# Binding a thermonuclease family protein with a nanobody: a residue-by-residue walk through the interface

The target was a thermonuclease family protein from Alphaproteobacteria, possibly one domain of a longer chain. Families like this one are known for cutting nucleic acids.

Target sequence: MTRALTALGLLLALGASACAQSLRVIDGDTVSVRGEAVRIVGLDAPEIHGRCPAESRLARQAQARLAELLAGGATITRRGRDRYGRGLAIVQDAEGRDVAQVMISEGLARPYDGRGRRAGWC

The binder was a nanobody of 120 residues, numbered here straight along the chain rather than by an antibody scheme.

Starting design: QVQLQESGGGSVQAGGSLRLSCVASGSISSIDSTDWYRQAPGKQRELVAGIFSDGSTRYGDFVKGRFTISRDNAKNTVYLQMDSLKPEDTAVYYCAALVQLSPDRFKVYWGHGTQVTVSS

In silico complex, binder last:
């Protein structure tokens, strides 16, 4: 079914509140695509409601930077789901860069393969 | 590849009207939907309206019937008619195109934006 995302977006012509943005940055490791939250593969980002003020500040920086990277366009390639049922994807900016790699190289996230304990940010 | 160019922005008094245009070029047969977004200073882009390839439409909640999206396939142009404009509608308005490349892959293209300013 090559149009699954399109079918979801065809539900309403009435402007209901379920009408979701094509792309929105939620935080430094998560975007919303047509209302579905999708986790970016390969990184661990600080939490906006983190355990300390330093984590929260870094998380807002990461969120803002990711939004900046995707402002010129995005390519999203789905990679299944995690153990919590969240969609996973590789996300590239308009230049074709893997945003996970850019975020890691800029100190806004850490490499993470989805296994084991994540290091803290405090 | 898809290129999008917005036009029709400008300054108007509250209660006024503007019509925005988004002209698409390139691989336009692959476009699954074309949307209008807006971004006010300090905010993320938010959906204003969208039109799918089958002609069905969607609107952001704040629109409340004031805006109408439409398409002219002969001109590869999507329009946003904005009526009853309010100062809160002041933003840069962006056209976006969603292209479904495969079942697992899609791409979002953005135009450069057009400024809309509504004076009280």
């Amino acid at each position: 079914m090559t149009r699954a995302l399109t079918a979801l977006g065809l539900l309403l012509a009435l402007g209901a509140s379920a009408c979701a943005q094509s792309l929105r940055v939620i935080d430094g490791d998560t975007v919303s695509v047509r209302g579905e939250a999708v986790r970016i593969v390969g990184l661990d980002a600080p939490e906006i409601h983190g355990r300390c003020p330093a984590e929260s500040r870094l998380a807002r920086q990461a969120q803002a930077r990711l939004a900046e990277l995707l402002a010129g366009g995005a390519t999203i390639t789905r990679r299944g789901r995690d153990r919590y049922g969240r969609g996973l994807a590789i996300v590239q900016d308009a230049e074709g860069r893997d945003v996970a790699q850019v975020m890691i190289s800029e100190g806004l996230a850490r490499p993470y393969d989805g296994r084991g304990r994540r290091a803290g940010w405090c | 590849q898809v290129q999008l160019q917005e036009s029709g922005g400008g300054s108007v008094q509250a209660g006024g009207s503007l019509r925005l245009s988004c002209v698409a070029s390139g691989s336009i047969s692959s476009i699954d939907s074309t949307d209008w977004y807006r971004q006010a200073p300090g905010k993320q882009r938010e959906l204003v309206a969208g039109i799918f390839s089958d002609g069905s439409t969607r609107y952001g909640d704040f629109v409340k019937g004031r805006f109408t999206i439409s398409r002219d396939n002969a001109k590869n142009t999507v329009y946003l008619q904005m009526d009853s404009l309010k100062p809160e509608d002041t933003a840069v308005y962006y056209c976006a195109a969603l292209v479904q490349l495969s079942p697992d892959r899609f791409k979002v293209y953005w135009g450069h934006g057009t400024q809309v300013t509504v004076s009280s």

In the starting model, CDR3 lay along the target strand from Ala74 to Arg78. Binder residues Asp104, Phe106 and Val108 formed backbone-to-backbone hydrogen bonds with target Arg78, Ile76 and Ala74, while Phe106 also packed against Val33 and Ile76. CDR1 reached target Ser22 through Asp35, and CDR2 met target Ala20 and Arg34 through Arg58 and Phe52. Framework residues Tyr37, Arg45, Leu47 and Trp110 filled in around Gln21, Ala71 and Gly72.

Every structure and every ranking here was computed, and no experiment stands behind any of them. Each edit was made on the best design so far, called the working design, and was carried forward only if it ranked better.

## CDR3 at Asp104

The edit was Asp104 to Ala. Asp104 sat in CDR3, where its backbone paired with the backbone of target Arg78. The edited design was predicted to bind far worse, so Asp104 stayed. The model gave no trustworthy placement for Ala104, so its contacts can't be read. Losing a negative charge beside a positively charged arginine probably hurt.

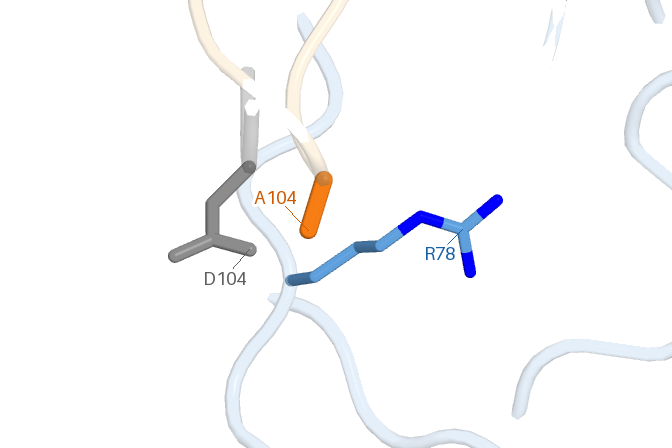
Asp104 to Ala, laid onto the earlier pose, near target Arg78; old side chain gray, new one orange, target residues blue. Each close-up shows one of several predicted models, with close polar atoms joined by dashes; the text counts only contacts that most of the models share.

## CDR2 and CDR1 around Ala20 and Ser22

Next came Arg58 to Trp in CDR2. The Arg58 side chain had hydrogen-bonded to the backbone of target Ala20. The modelled interface improved, and Trp58 entered the working design. Trp58 packed against Ala20 instead, and the whole pose shifted. Asp35 gained a hydrogen bond to the backbone of Ser22, Tyr37 gained one to the backbone of Leu23, and Asp104 now packed against Arg78. Those gains elsewhere may have mattered as much as the swap itself.

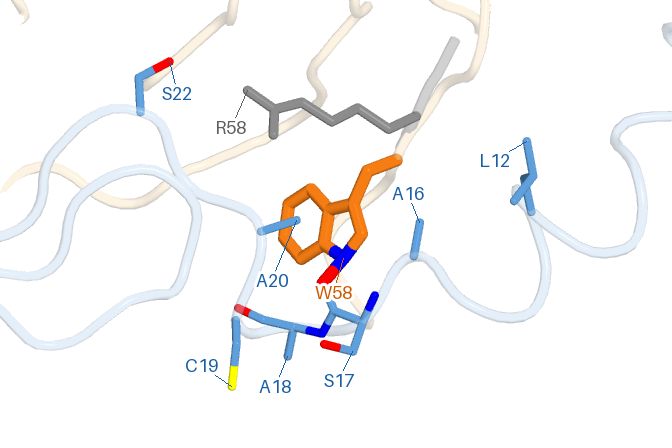
Arg58 to Trp, with target Leu12, Ala16, Ser17, Ala18, Cys19, Ala20 and Ser22.

The following edit was Ser33 to Ala in CDR1. Ser33 only grazed target Ser22. This design was predicted to bind better than the working design and replaced it. Ala33 touched Ser22 just as lightly, while Leu98 in CDR3 now packed against Ser22 too. One plausible reason is that alanine, lacking a hydroxyl, was easier to bury, but the contacts are too thin to settle it.

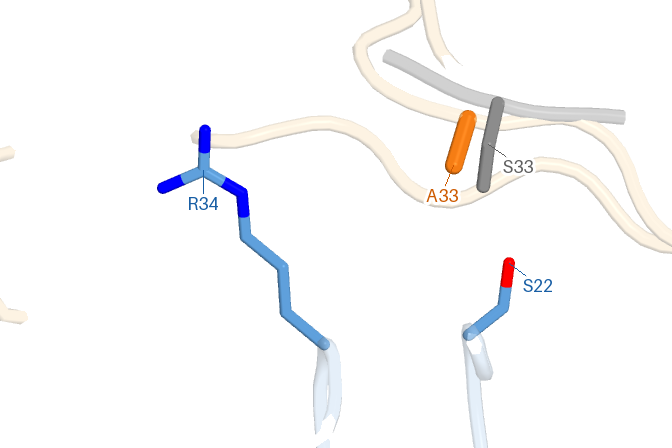
Ser33 to Ala, with target Ser22 and Arg34.

## CDR3 along the target strand

Phe106 to Glu was tried next. Phe106 packed against target Val33 and Arg78, and its backbone paired with Ile76. The prediction hardly moved, so the working design kept Phe106. Glu106 held the backbone pairing and formed salt bridges (contacts between opposite charges) with Arg34 and Arg78. The new charge pairing probably made up for the lost apolar packing.

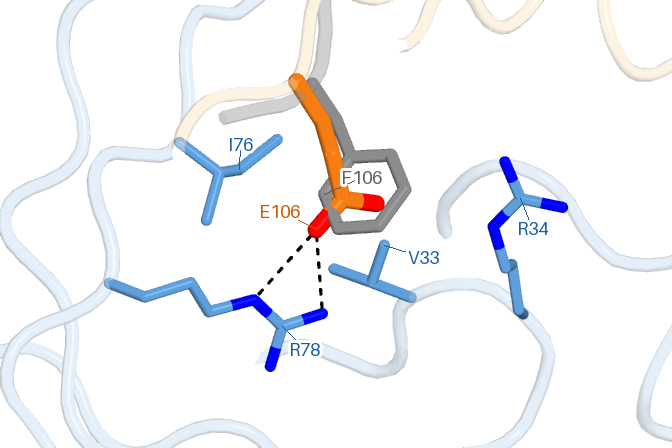
Phe106 to Glu, with target Val33, Arg34, Ile76 and Arg78.

In another design the edit was Arg105 to Thr. Arg105 had packed against target Thr75. The design was predicted to bind more weakly, and Arg105 was retained. Thr105 made only light contact with Thr75, Ile76 and Thr77. Asp104 lost its packing on Arg78, although framework Gln44 picked up contact with Ala67. The shorter side chain likely covered too little of the strand.

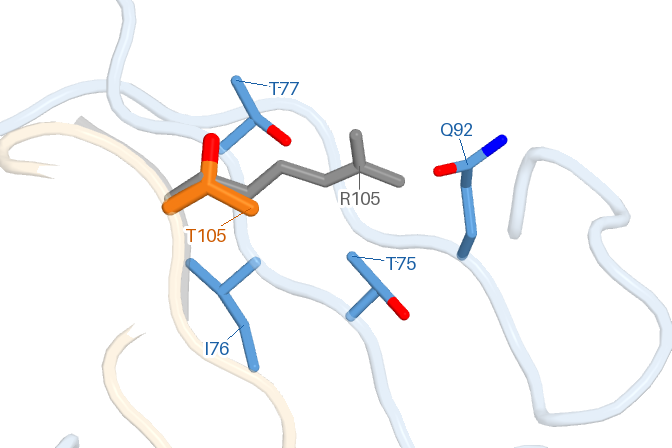
Arg105 to Thr, with target Thr75, Ile76, Thr77 and Gln92.

Then came Leu98 to Glu, near the start of CDR3. Leu98 packed against target Ser22 and Arg34. The modelled interface deteriorated badly, and the edit was dropped. No reliable pose came out, so any pairing between Glu98 and Arg34 remains unknown. The likely problem was replacing an apolar side chain with a charged one.

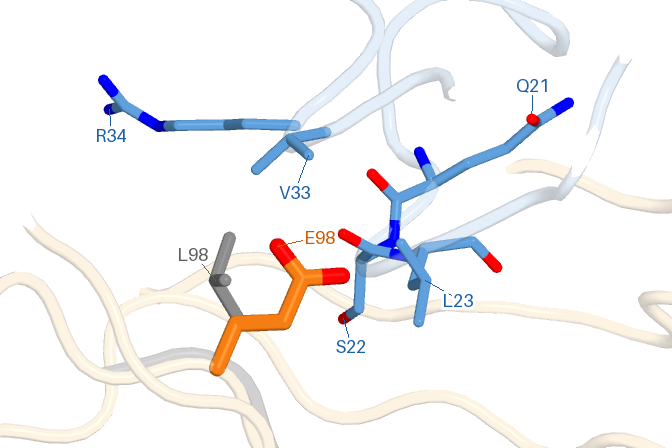
Leu98 to Glu, laid onto the earlier pose, with target Gln21, Ser22, Leu23, Val33 and Arg34.

The next design carried two edits, Asp104 to Pro and Phe106 to Met. Asp104 paired with the backbone of target Arg78 and packed against that residue, while Phe106 packed against Val33 and Arg78 and paired with the backbone of Ile76. The pair was predicted to bind far worse and was not kept. Neither new residue could be placed with confidence. Asp104 to Ala had also failed heavily, which casts suspicion on the proline, but this design could not separate the two edits.

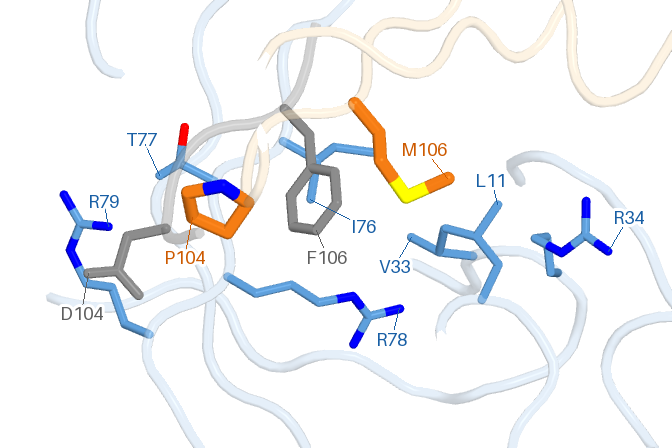
Asp104 to Pro and Phe106 to Met, with target Leu11, Val33, Arg34, Ile76, Thr77, Arg78 and Arg79.

## CDR2 and CDR1 between Ser17 and Arg34

Position 58 was revisited with Trp58 to Arg, which restored the original residue while Ala33 stayed. Trp58 packed against target Ser17 and Ala20. The edited design was predicted to bind better, so Arg58 returned to the working design. Arg58 packed against the same two residues, and the contacts don't explain the gain. Since the opposite swap had helped before Ala33 was in place, the preference here seemed to depend on the surroundings.

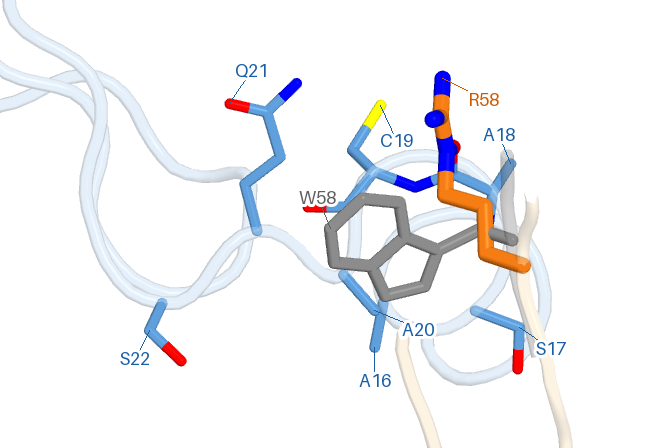
Trp58 to Arg, with target Ala16, Ser17, Ala18, Cys19, Ala20, Gln21 and Ser22.

The next edit was Asp35 to Gly, in CDR1. The Asp35 side chain hydrogen-bonded to target Ser22, both to its backbone and to its side chain. The design was predicted to bind far more weakly, and Asp35 stayed. Gly35 held no steady contact, and the pose shifted. Asp32 lost a salt bridge with Arg34, and Tyr37 lost hydrogen bonds to the backbones of Ser22 and Leu23. Glycine has no side chain with which to replace the acid's bonds, the probable root of the loss.

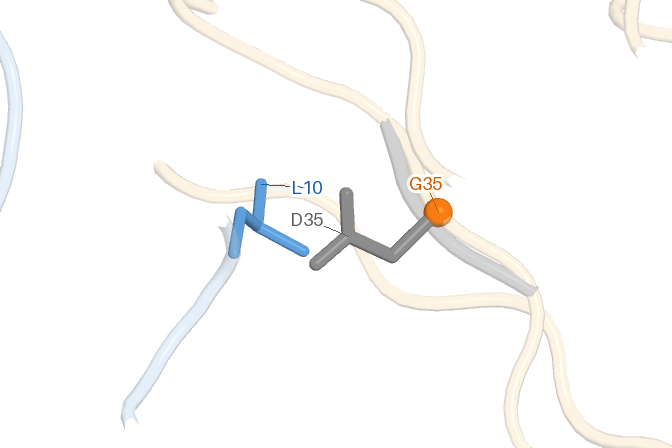
Asp35 to Gly, with the old binder laid onto the new pose, and target Leu10.

Phe106 to Met was then tested alone. Phe106 still packed against target Val33 and Arg78 and paired with the backbone of Ile76. The modelled interface deteriorated, though less drastically than with the earlier double edit, and Phe106 remained. Met106 kept the backbone pairing and packed against Val33 and Ile76, but no longer against Arg78. In the shifted pose, the Asp32 salt bridge with Arg34 was gone, as were hydrogen bonds from Asp35 to the Ser22 backbone and from Tyr37 to the Leu23 backbone. Losing Arg78, which both Phe106 and Glu106 had engaged, may be part of the reason.

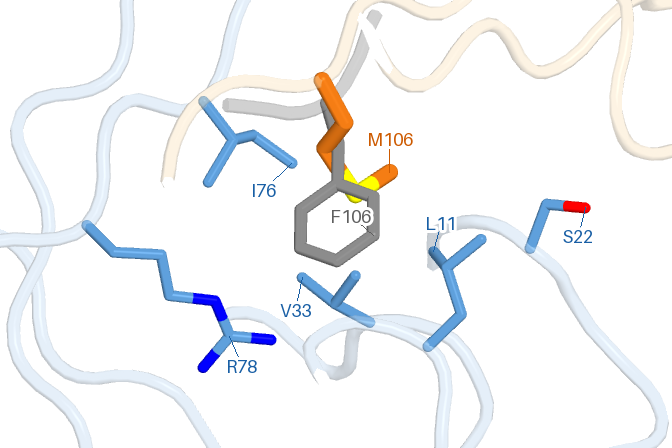
Phe106 to Met, with target Leu11, Ser22, Val33, Ile76 and Arg78.

Asp35 to Trp followed. The acid was still hydrogen-bonded to the backbone and side chain of target Ser22. The result was a far worse predicted binder, and the working design was unchanged. Trp35 had no dependable pose. A large aromatic ring probably could not stand in for a small, negatively charged group.

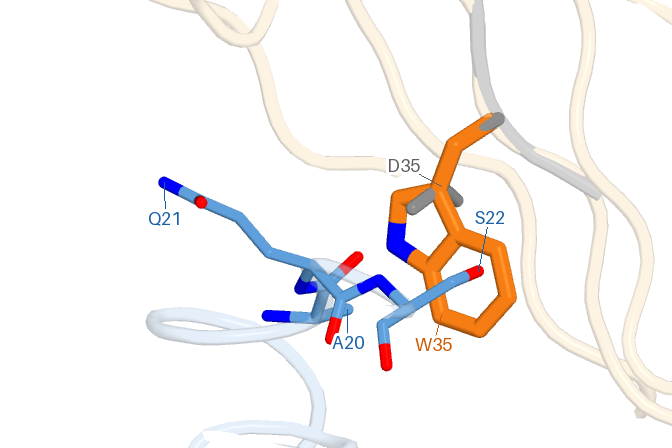
Asp35 to Trp, laid onto the earlier pose, with target Ala20, Gln21 and Ser22.

Another design combined Ser56 to Thr in CDR2 with Leu98 to Asn in CDR3. Ser56 had no steady target contact, whereas Leu98 packed against target Ser22 and Arg34. The combination was predicted to bind far worse, and both edits were left behind. Neither Thr56 nor Asn98 made a steady contact, and the binder settled in a different pose. Loss of the apolar side chain at 98 is the likelier culprit, given the result with Glu98, but it was not isolated here.

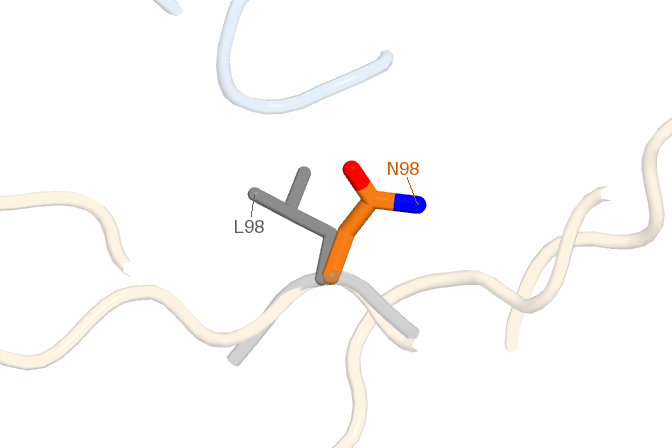
Leu98 to Asn, with the old binder laid onto the new pose; no target residue lay close enough to be drawn.

The edit after that was Asp32 to Tyr in CDR1. Asp32 formed a salt bridge with target Arg34. Predicted binding became far weaker, and Asp32 was kept. The model could not place Tyr32 with confidence. Tyrosine is normally uncharged, so it could not be expected to replace that salt bridge.

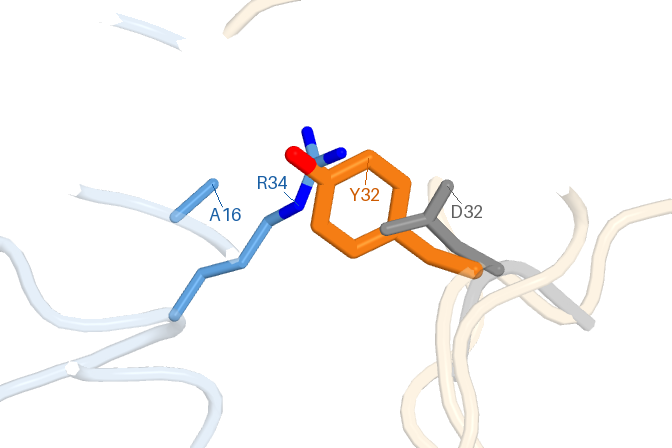
Asp32 to Tyr, laid onto the earlier pose, with target Ala16 and Arg34.

## The two ends of CDR3, with CDR1 alongside

Val108 to Phe changed the far end of CDR3. Val108 packed against target Leu23 and paired with the backbone of Ala74. The design was predicted to bind worse, so valine stayed. Phe108 packed instead against Gln61, Ala64 and Arg65 as the pose shifted. Tyr37 lost its hydrogen bonds to the backbones of Ser22 and Leu23, and Arg45 lost its packing on Ala71. The larger side chain probably didn't fit the space valine had filled.

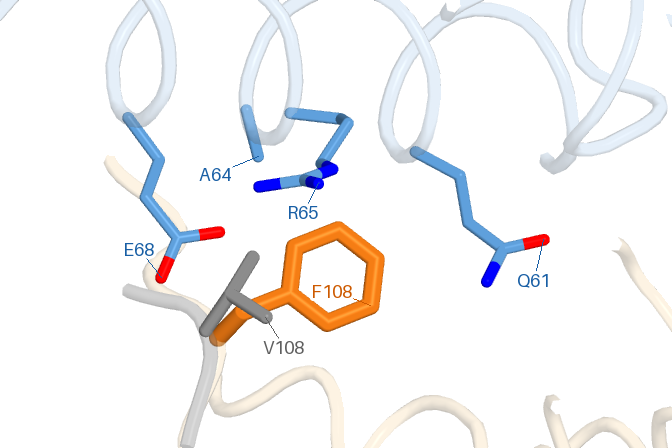
Val108 to Phe, with the old binder laid onto the new pose, and target Gln61, Ala64, Arg65 and Glu68.

At the near end, the edit was Ala97 to Glu. Ala97 had no steady contact with the target. Even so, the modelled interface deteriorated severely, and the edit was rejected. Glu97 made no steady contact either, so the contacts leave this result unexplained.

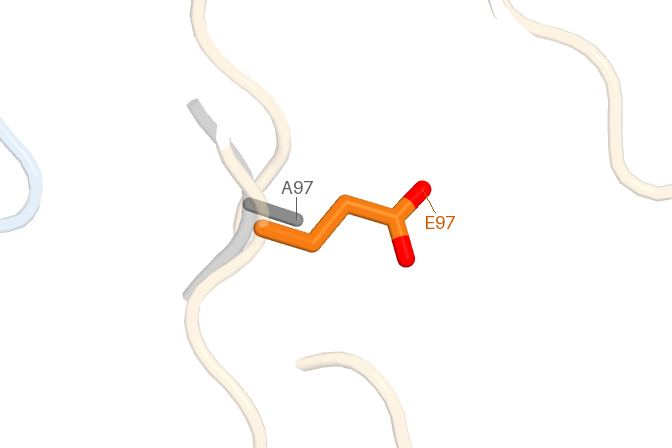
Ala97 to Glu; no target residue lay close enough to be drawn.

Two edits came together next, Asp35 to Arg and Pro103 to Leu. Asp35 hydrogen-bonded to target Ser22 as before, while Pro103 merely brushed Arg78. This design was predicted to bind far worse, and the working design stood. Arg35 hydrogen-bonded to the backbone of Leu23, and Leu103 packed against Arg34 and bonded to it through its own backbone. Asp104 gained a salt bridge with Arg34, Asp32 exchanged its own for a hydrogen bond to Ser22, and Phe52 packed against Gln21. Tyr37 lost its bonds to the backbones of Ser22 and Leu23. Reversing the charge at 35 was probably harmful, as Gly and Trp had also failed there, but the share due to Leu103 is unknown.

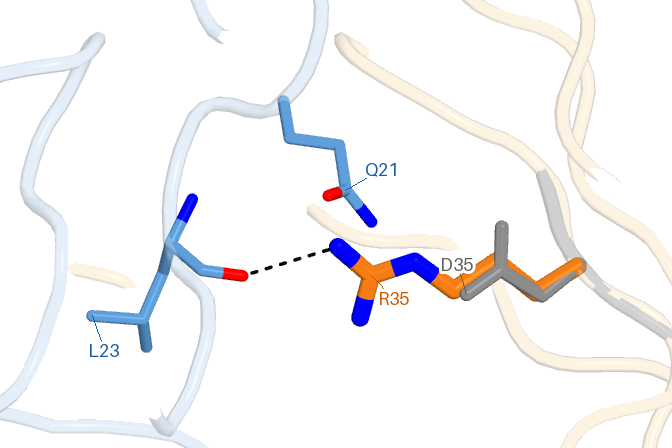
Asp35 to Arg, with the old binder laid onto the new pose, and target Gln21 and Leu23.

## CDR2 and CDR3 facing Arg34

The next design paired Phe52 to Ser with Arg58 to Trp, both in CDR2. Phe52 packed against target Ala20 and Arg34, and Arg58 against Ser17 and Ala20. The pair was predicted to bind more tightly, and both edits joined the working design. Ser52 barely met Arg34, while Trp58 packed against Ala20 and Arg34, taking over the contacts Phe52 had made. Asp35 also packed against Ser22, and the backbone of Pro103 bonded to Arg78. Trp58 beside Phe52 had earlier ranked below Arg58, so the smaller Ser52 may have made room for the ring. Ser52 was never tried without Trp58.

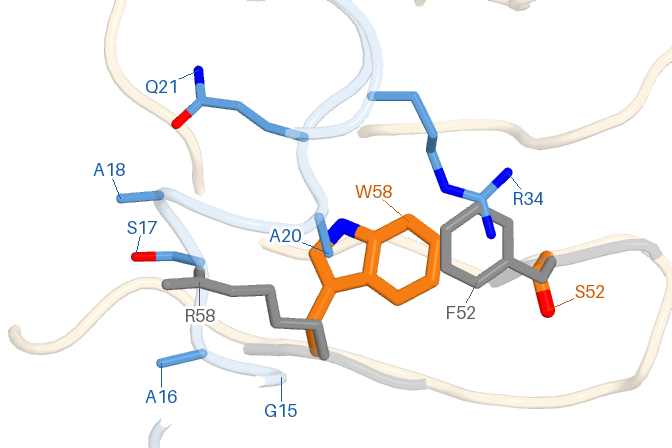
Arg58 to Trp and Phe52 to Ser, with target Gly15, Ala16, Ser17, Ala18, Ala20, Gln21 and Arg34.

Leu98 to Ser was made on that design. Leu98 now packed against target Val33 and Arg34. The edited version was predicted to bind far worse, and Leu98 stayed. Ser98 scarcely reached Ser22, and the pose shifted. Gln100 gained a hydrogen bond to Arg34 and Asp104 formed new contacts with Ile76, but Asp35 lost all its contacts with Ser22. As with Glu and Asn, a polar side chain probably could not replace leucine's apolar packing.

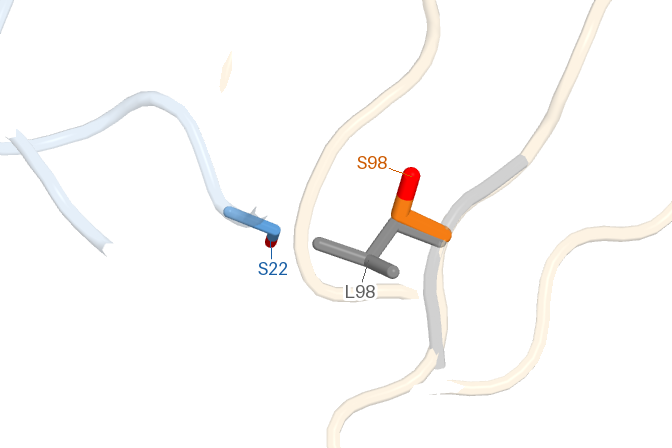
Leu98 to Ser, with the old binder laid onto the new pose, and target Ser22.

## The final design

The best design overall carried three changes from the start: Ser33 to Ala, Phe52 to Ser and Arg58 to Trp. It was predicted to bind far better than the starting design, with a confidently modelled interface.

Final design: QVQLQESGGGSVQAGGSLRLSCVASGSISSIDATDWYRQAPGKQRELVAGISSDGSTWYGDFVKGRFTISRDNAKNTVYLQMDSLKPEDTAVYYCAALVQLSPDRFKVYWGHGTQVTVSS

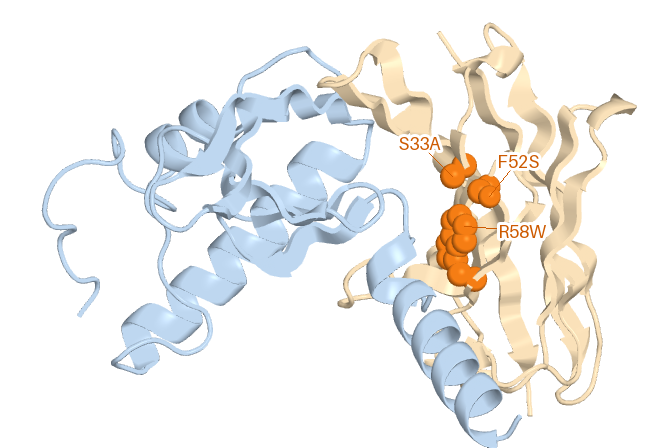
The whole final complex, target pale blue and binder pale orange, with the side chains that differ from the start as orange spheres.

## What this target wants from a binder

The predictions favored an acid at binder position 35, where Asp35 bonded to target Ser22; Gly and Trp each failed badly, as did Arg in a double edit. They also favored Asp32, opposite target Arg34, though only Tyr was tried in its place.

In CDR3, position 98 called for an apolar side chain against Val33 and Arg34. Leu held up, while Glu and Ser failed alone and Asn failed alongside a second edit. Asp104 looked important beside Arg78, and Arg105 covered Thr75 better than Thr did. Position 106 accepted Phe or Glu about equally, but Met ranked lower. Val108 suited its place near Leu23 better than the larger Phe.

In CDR2, residues 52 and 58 are best chosen together. Trp58 did best beside Ser52, whereas Arg58 was preferred beside Phe52 once Ala33 was present. The small Ala33 was a helpful change in CDR1.

The things to avoid, on these predictions, are removing the CDR1 acids, putting polar residues at 98, and adding a charge at 97, even though Ala97 touched nothing.